Editing a minibinder against a phage tail protein

The target is a phage tail protein from Enterobacteriaceae, possibly a single domain of it.

Target sequence: MNKKYALVENNVVVNTTLWDGVSQWSPENGIAIPAGNDVGIGWLYADGVFTDPDINDPDLTNEEKRKNALLILSVEYKNDITELNTAWLSAAVSDGINKTSKKDAVIAQINERKTKYSTDRAAIIAQYPEE

Starting binder sequence: QDEAFEEFLKQYALTFFERGGFSDDQINKIIEEFREVYKEYKKFWKTTTPPEGVIEFDDEKKVLPIILNQLKKKYKKQ

Modelled complex:
Amino acid sequence: MNKKYALVENNVVVNTTLWDGVSQWSPENGIAIPAGNDVGIGWLYADGVFTDPDINDPDLTNEEKRKNALLILSVEYKNDITELNTAWLSAAVSDGINKTSKKDAVIAQINERKTKYSTDRAAIIAQYPEE
Amino acid sequence: QDEAFEEFLKQYALTFFERGGFSDDQINKIIEEFREVYKEYKKFWKTTTPPEGVIEFDDEKKVLPIILNQLKKKYKKQ
Repeated sequence: MNKKYALVENNVVVNTTLWDGVSQWSPENGIAIPAGNDVGIGWLYADGVFTDPDINDPDLTNEEKRKNALLILSVEYKNDITELNTAWLSAAVSDGINKTSKKDAVIAQINERKTKYSTDRAAIIAQYPEE
Repeated sequence: QDEAFEEFLKQYALTFFERGGFSDDQINKIIEEFREVYKEYKKFWKTTTPPEGVIEFDDEKKVLPIILNQLKKKYKKQ
């Protein structure tokens, strides 16, 4: 019977998967931890505990909230850009030496993603300013 | 400058394509295409350098197996 596992990298859930816990499989990076159905991408994992960073926890300082939000954003960017970089490489091989059309389309997507990251980062900093 | 690329090429890529039954002419073509894709990726990488604050980003030598795999798929279809 397959159950939900969280794929954790750098204390952040970067993906979830279904796995029976016994078949020969392992994540490419990080670790796989059994997780409840409510655990989602972007949750923090530390000391055996999954934490939803969107929960308004009164014990978190402004600085801790900022750090957590920036970490989640960075993991999301890394994952997205890794997929886009792979798509660029596929496009480059498909275009060959004399064509650029597929590469250029992926470059546009990458630039848009970089702009989104910069915008989101500025928003997080504005939401949780240094004290 | 391309020390990681040349090391990868010497130890892994050539052997991989030779085991795939490609002729010397086909291998030379594939190697040249590999060099061009990697060269373009390095220019592209410089323009897509992660914005400030991004946690650890994979180094460029992790891309070399991806390029190889894409080229293998391309030439398997032919």

Every structure and outcome here is a computed prediction, and none has been confirmed by experiment.

The first variant makes the binder edits T49->I and E52->V, where T49 and E52 form backbone hydrogen bonds with target K114 and R121, respectively. If these edits are introduced, binding is predicted to improve, and the variant becomes the incumbent. I49 now rests against target I81, and V52 against Y77 and Y117. Binder Y41 gains a hydrogen bond to target N85, while binder P51 and V54 slip off Y77. Nonpolar side chains probably suit this hydrophobic patch, though neither edit can be credited alone.

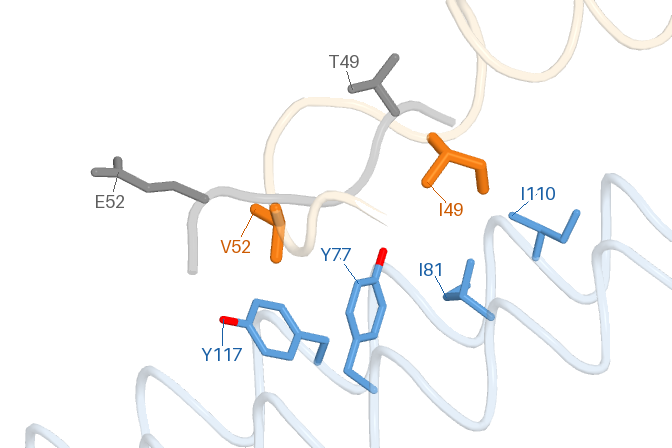
T49->I and E52->V near target Y77, I81, I110 and Y117, with the old binder overlaid on the new pose, old side chains gray, new ones orange and target residues blue. The close-ups each come from a single predicted structure, whose polar contacts are dashed; the text follows the consensus of the predictions, so the two can differ.

The next variant combines E40->T, Y41->D, F57->E and Q70->E. On the target, E40 touches W88 and forms a salt bridge with K103, Y41 contacts N85, W88 and L89, F57 touches N85, and Q70 hydrogen bonds to S90 beside V93. Due to these edits, the predicted interaction is severely undermined. The complex cannot be modelled reliably. Trading aromatic rings for acids and giving up the salt bridge could both contribute.

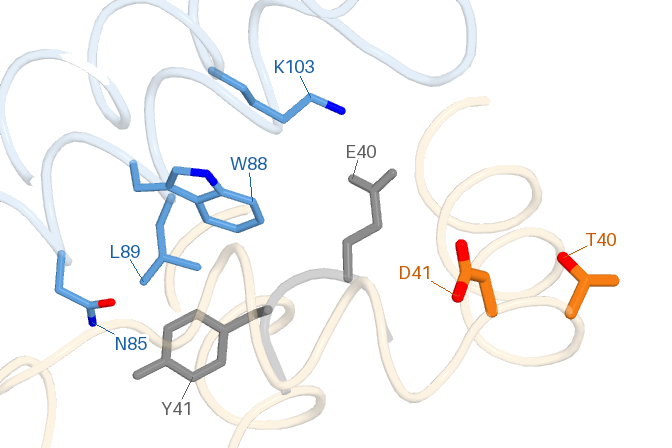
Y41->D and E40->T overlaid on the incumbent's pose, near target N85, W88, L89 and K103.

I66->V and K74->Y come together. I66 lies against target L89, and K74 touches target V93 and hydrogen bonds to its backbone. The predicted affinity class for this pair is heavily compromised. No dependable binding mode emerges. Valine may reach L89 less well, and tyrosine lacks lysine's flexible, amine-tipped chain.

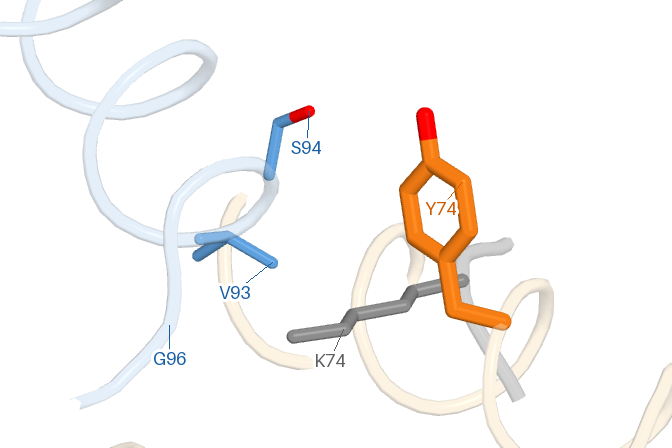
K74->Y overlaid on the incumbent's pose, near target V93, S94 and G96.

Y41->D is now tried alone, replacing the tyrosine that hydrogen bonds to target N85 and lies across W88 and L89. Once it is in the sequence, affinity is expected to be much lower. The binder's placement becomes uncertain. A short, charged side chain probably covers this hydrophobic surface poorly, and the edit is enough to account for the earlier loss that included it.

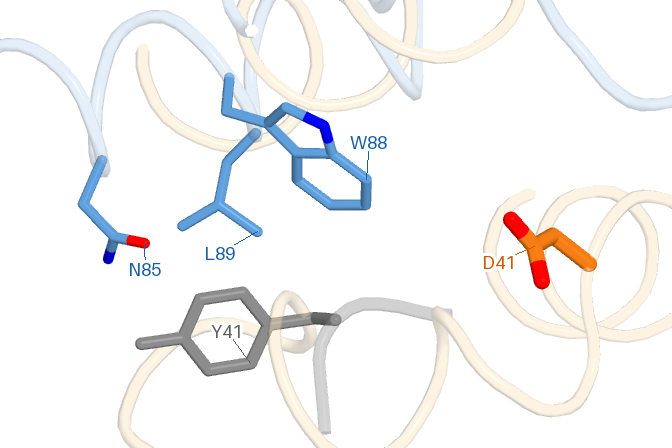
Y41->D overlaid on the incumbent's pose, near target N85, W88 and L89.

The following variant pairs E33->D with E40->R. E33 only grazes target V93, G96 and I97, while E40 touches W88 and pairs with K103. If both edits are introduced, modelled binding weakens sharply. There is no trustworthy structure to inspect. Arginine would face K103 with a like charge, a plausible cause, but E33->D may also matter.

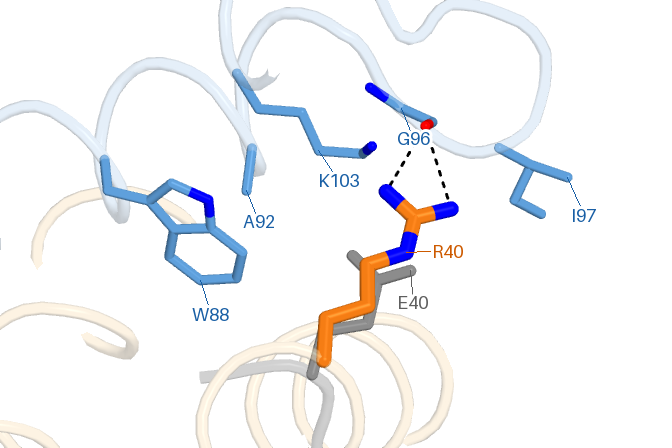
E40->R near target W88, A92, I97 and K103.

E33->W is combined with E56->D. E33 sits at the fringe of target V93, G96 and I97, and E56, in a binder loop, has no consistent partner. Due to this pair, the computed interaction is badly undermined. The binder finds no clear position, and the sparse original contacts do not explain why.

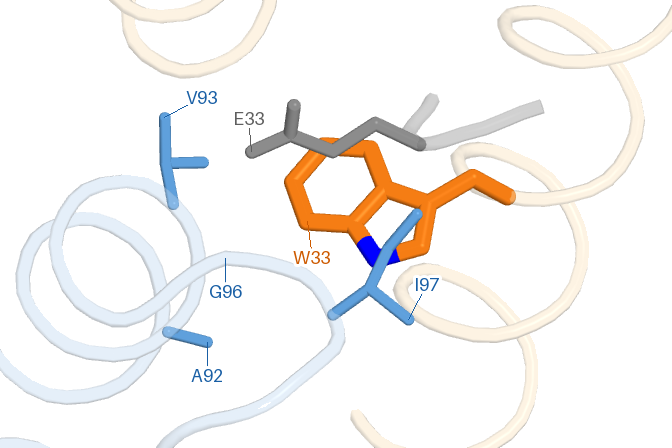
E33->W near target A92, V93, G96 and I97.

Next are E32->Q, F44->M, I55->V and F57->Y. E32 has no regular target contact, F44 sits among target W88, I107 and I110, I55 touches I81, and F57 touches N85. The predicted affinity class for this set is compromised. M44 keeps only W88, V55 loses contact and Y57 moves to target K78. Binder P50 picks up target Y77 as V52 leaves it, and the hydrogen bonds from binder Y41 and T48 disappear. Thinner hydrophobic packing is a likely cause.

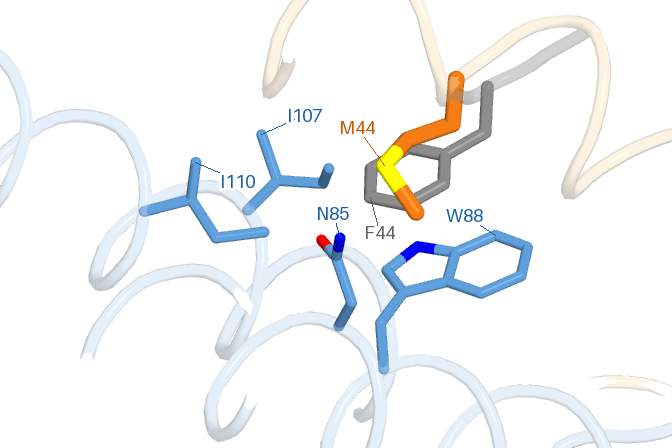
F44->M near target N85, W88, I107 and I110.

A4->E changes a position in the binder's first helix with no lasting target contact. Once it is in the sequence, predicted affinity is about unchanged, and the incumbent stays. E4 is likewise out of contact, which probably explains the indifference, although binder I49 and V52 lose touch with target I81 and Y77.

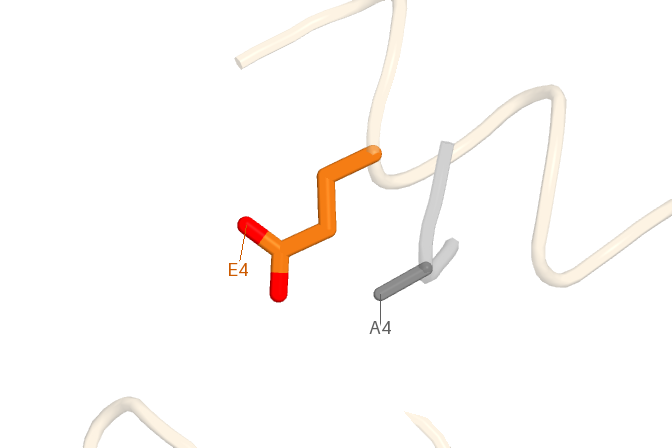
A4->E, with no target residue close enough to draw.

E33->Y alone replaces the glutamate that skims target V93, G96 and I97. If it is introduced, binding is predicted to weaken greatly. The model cannot place the binder with assurance. Aspartate, tryptophan and tyrosine here have all accompanied large losses, so glutamate's combination of length and charge may matter, although its faint contacts do not show how.

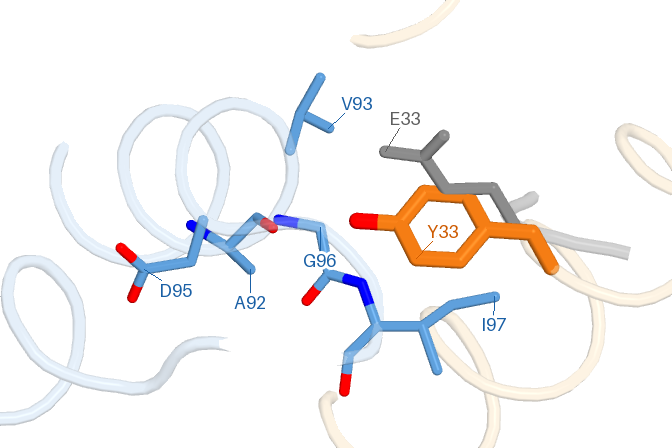
E33->Y overlaid on the incumbent's pose, near target A92, V93, G96 and I97.

Y41->Q puts a neutral amide in place of the tyrosine that meets target N85, W88 and L89. Due to this edit, the predicted interaction is undermined, though less than with aspartate. The binding mode is again unresolved. Avoiding a charge is apparently not enough, probably because glutamine cannot match tyrosine's broad ring and the reach of its hydroxyl.

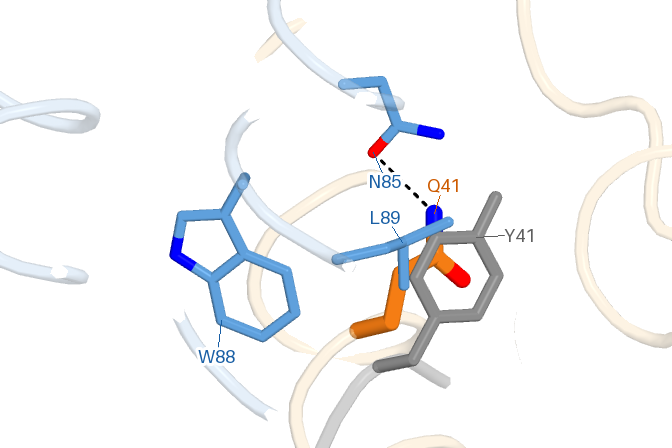
Y41->Q near target N85, W88 and L89.

Another variant brings F34->L, T48->Y, D59->N and Q70->N. F34 and D59 have no stable target partners. T48 touches target I110 and makes a backbone hydrogen bond to K114, while Q70 touches V93 and hydrogen bonds to S90. The predicted affinity class for this set is improved, and the variant becomes the incumbent. Y48 reaches I107 and keeps the K114 bond, N70 preserves glutamine's contacts, and L34 and N59 stay out of contact. Binder P50 gains target Y77, and binder K62 leaves target E28. The ring at position 48 may extend the hydrophobic interface, but its share is not isolated.

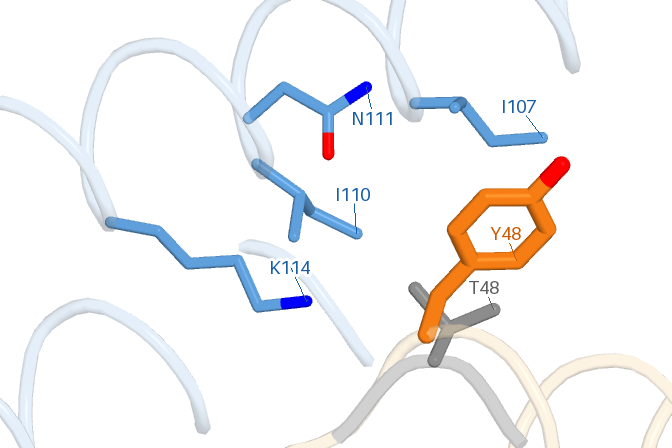
T48->Y near target I107, I110, N111 and K114.

Y48->F, P50->S, V52->T and I66->K follow. On the target, Y48 touches I107 and bonds to K114 through the backbone, P50 touches Y77, V52 brushes K78, and I66 meets L89. Once these edits are in the sequence, expected affinity is far lower. No reliable complex results. A charged lysine against L89 is one suspect among the changes.

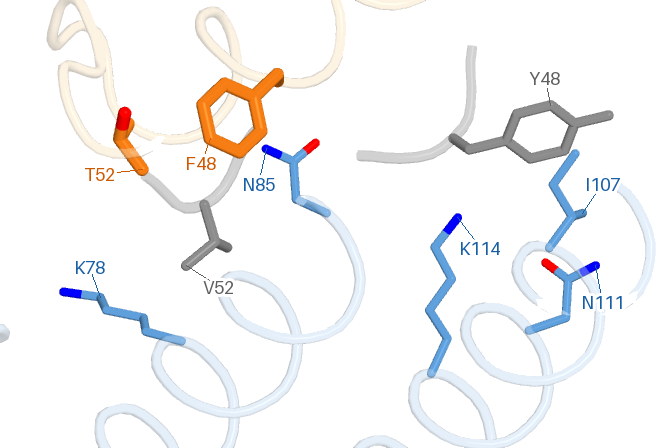
Y48->F and V52->T overlaid on the incumbent's pose, near target K78, N85, I107 and K114.

L64->F alters a residue in the binder's third helix that makes no consistent target contact. If it is introduced, binding is predicted to improve, and this variant takes over as the incumbent. F64 does not engage the target either, so contacts offer no explanation. The larger ring might steady the binder's own fold.

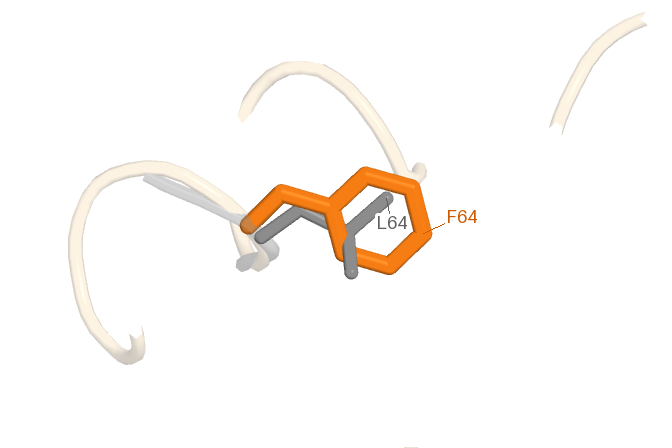
L64->F, with no target residue close enough to draw.

The next set is F44->K, K62->N, I67->M and L71->R. F44 nestles among target W88, I107 and I110, K62 has no regular partner, I67 touches target L89, and L71 touches target V93. Due to these edits, the modelled interaction is severely undermined. The binder's position is left in doubt. Putting lysine and arginine against nonpolar surfaces is probably costly.

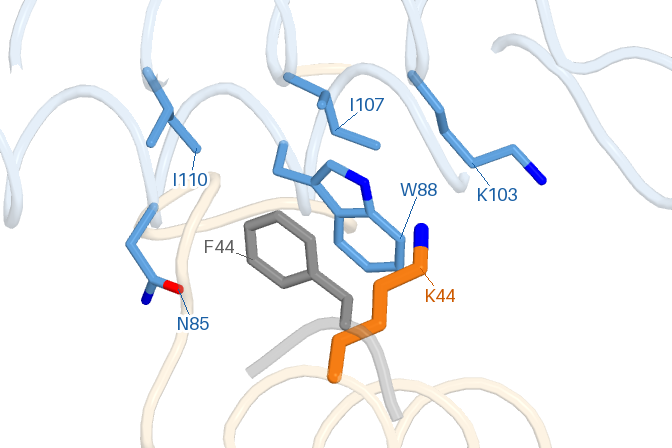
F44->K overlaid on the incumbent's pose, near target W88, K103, I107 and I110.

K10->E, Y41->D, T47->K and K77->A are made together. Of the old residues, only Y41 consistently engages the target, at N85, W88 and L89. The predicted affinity class for this set is heavily compromised. No credible arrangement appears. Y41->D caused a large loss by itself, so the result says little about the other edits.

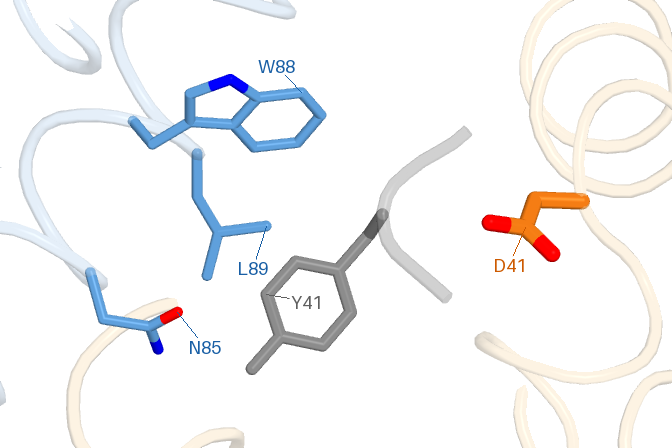
Y41->D overlaid on the incumbent's pose, beside target N85, W88 and L89.

K10->E is then combined with E32->K, W45->Y and P50->A. K10 and E32 lack steady target contacts, W45 touches target N85, and P50 touches Y77, I81 and K114. Once these edits are in the sequence, predicted affinity is higher, and the variant becomes the incumbent. None of the new residues holds a contact, though binder V54 gains target K78. The contacts hardly explain the gain, which could come from the end of the second helix settling differently.

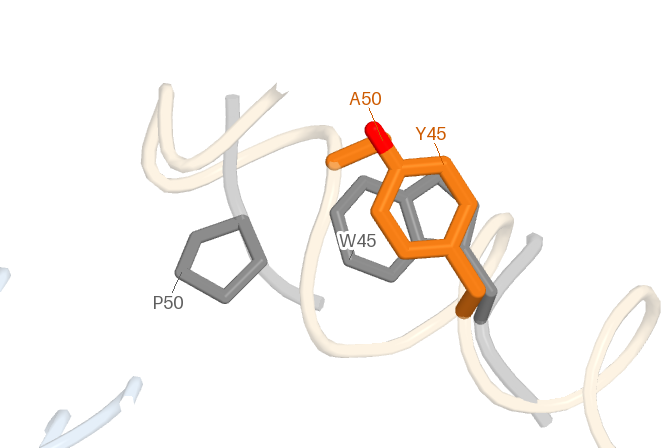
P50->A and W45->Y with the old binder overlaid on the new pose and no target residue close enough to draw.

A further variant has E40->R, Y41->F, F44->A and F57->Q. E40 pairs with target K103 beside W88, Y41 meets N85, W88 and L89, F44 meets W88, I107 and I110, and F57 touches T82 and N85. If these edits are introduced, computed binding weakens drastically. The complex is too uncertain to read. Charge reversal, the missing tyrosine hydroxyl and the loss of both phenylalanine rings could each contribute.

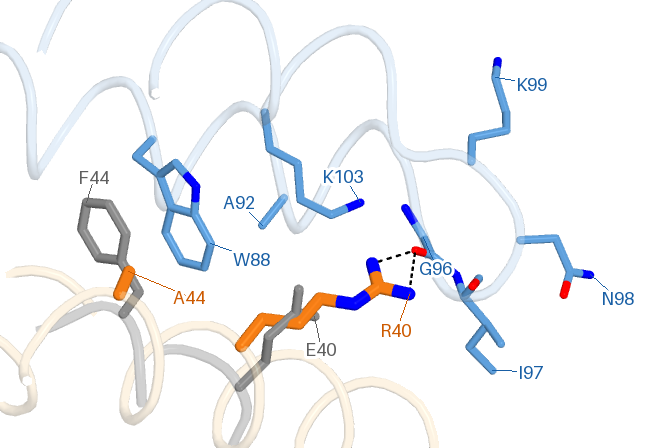
E40->R and F44->A near target W88, A92, I97 and K103.

Y41->H, I49->V, E56->R and K74->E are tried together. Y41 contacts target N85, W88 and L89, I49 touches I81 and N85, E56 lightly brushes N10 and T82, and K74 hydrogen bonds to the V93 backbone. Due to this set, the predicted interaction is greatly undermined. No convincing placement is found. Histidine may be too short to stand in for tyrosine, and glutamate cannot donate lysine's hydrogen bond.

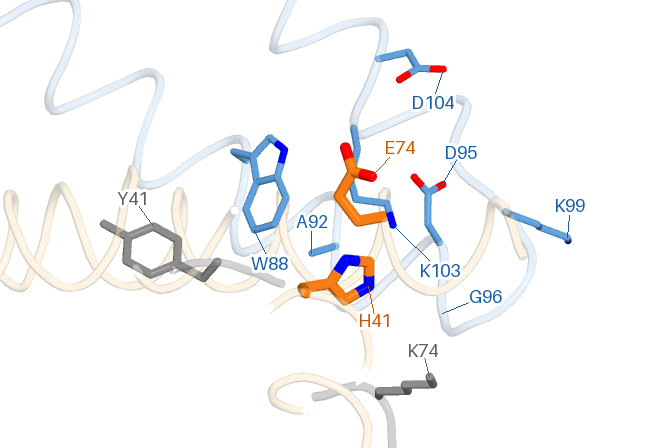
Y41->H and K74->E overlaid on the incumbent's pose, near target W88, A92, D95 and K103.

P51->D replaces a proline with no persistent target contact. The predicted affinity class for this edit is compromised. Yet D51 gains a hydrogen bond to target Y77 and a salt bridge with K114. These bonds may fail to repay the cost of stripping water from the acid or losing proline's rigidity.

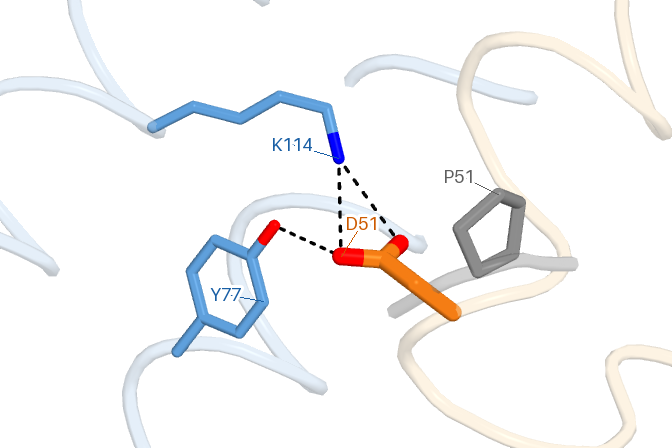
P51->D near target Y77 and K114.

The best design carries K10->E, E32->K, F34->L, W45->Y, T48->Y, T49->I, P50->A, E52->V, D59->N, L64->F and Q70->N. It is predicted to bind far better than the starting binder, with a confidently modelled interface.

Final binder sequence: QDEAFEEFLEQYALTFFERGGFSDDQINKIIKELREVYKEYKKFYKTYIAPVGVIEFDNEKKVFPIILNNLKKKYKKQ

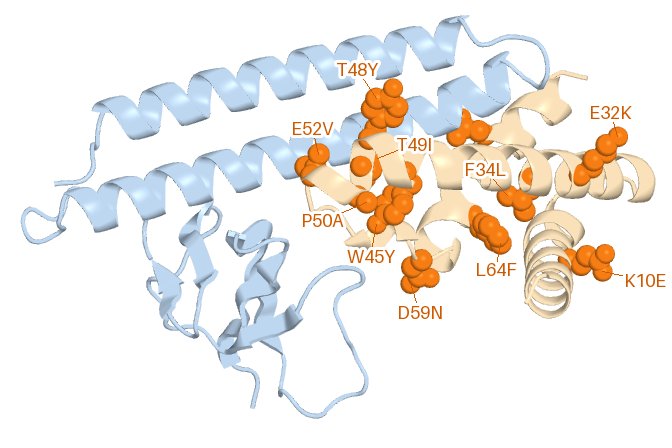
The whole final complex, with the target pale blue, the binder pale orange and side chains that differ from the start as orange spheres.

The predictions favor a binder that covers this target's helical face with aromatic and aliphatic side chains. The clearest preference is tyrosine at binder position 41, covering target W88 and L89 and hydrogen bonding to N85. Beside it, the favored design places aromatic F44 and Y48 against target I107 and I110, nonpolar I49 and V52 along I81, and F57 against T82 and N85. From the third helix, aliphatic V63, I66 and I67 surround target L89, and L71 meets V93. Polar contacts border this patch: an acid at binder position 40 for target K103, an amide at 70 for S90, and lysine at 74 for the V93 backbone. Most of these preferences rest on modelled contacts or grouped edits, so they are less certain than the one at 41.

The predictions also favor keeping binder E33 and P51 and adopting F64, although none has much direct contact. They argue against aspartate or glutamine at 41, tyrosine at 33 and aspartate at 51, and more tentatively against charges facing the hydrophobic patch or a positive residue opposite target K103.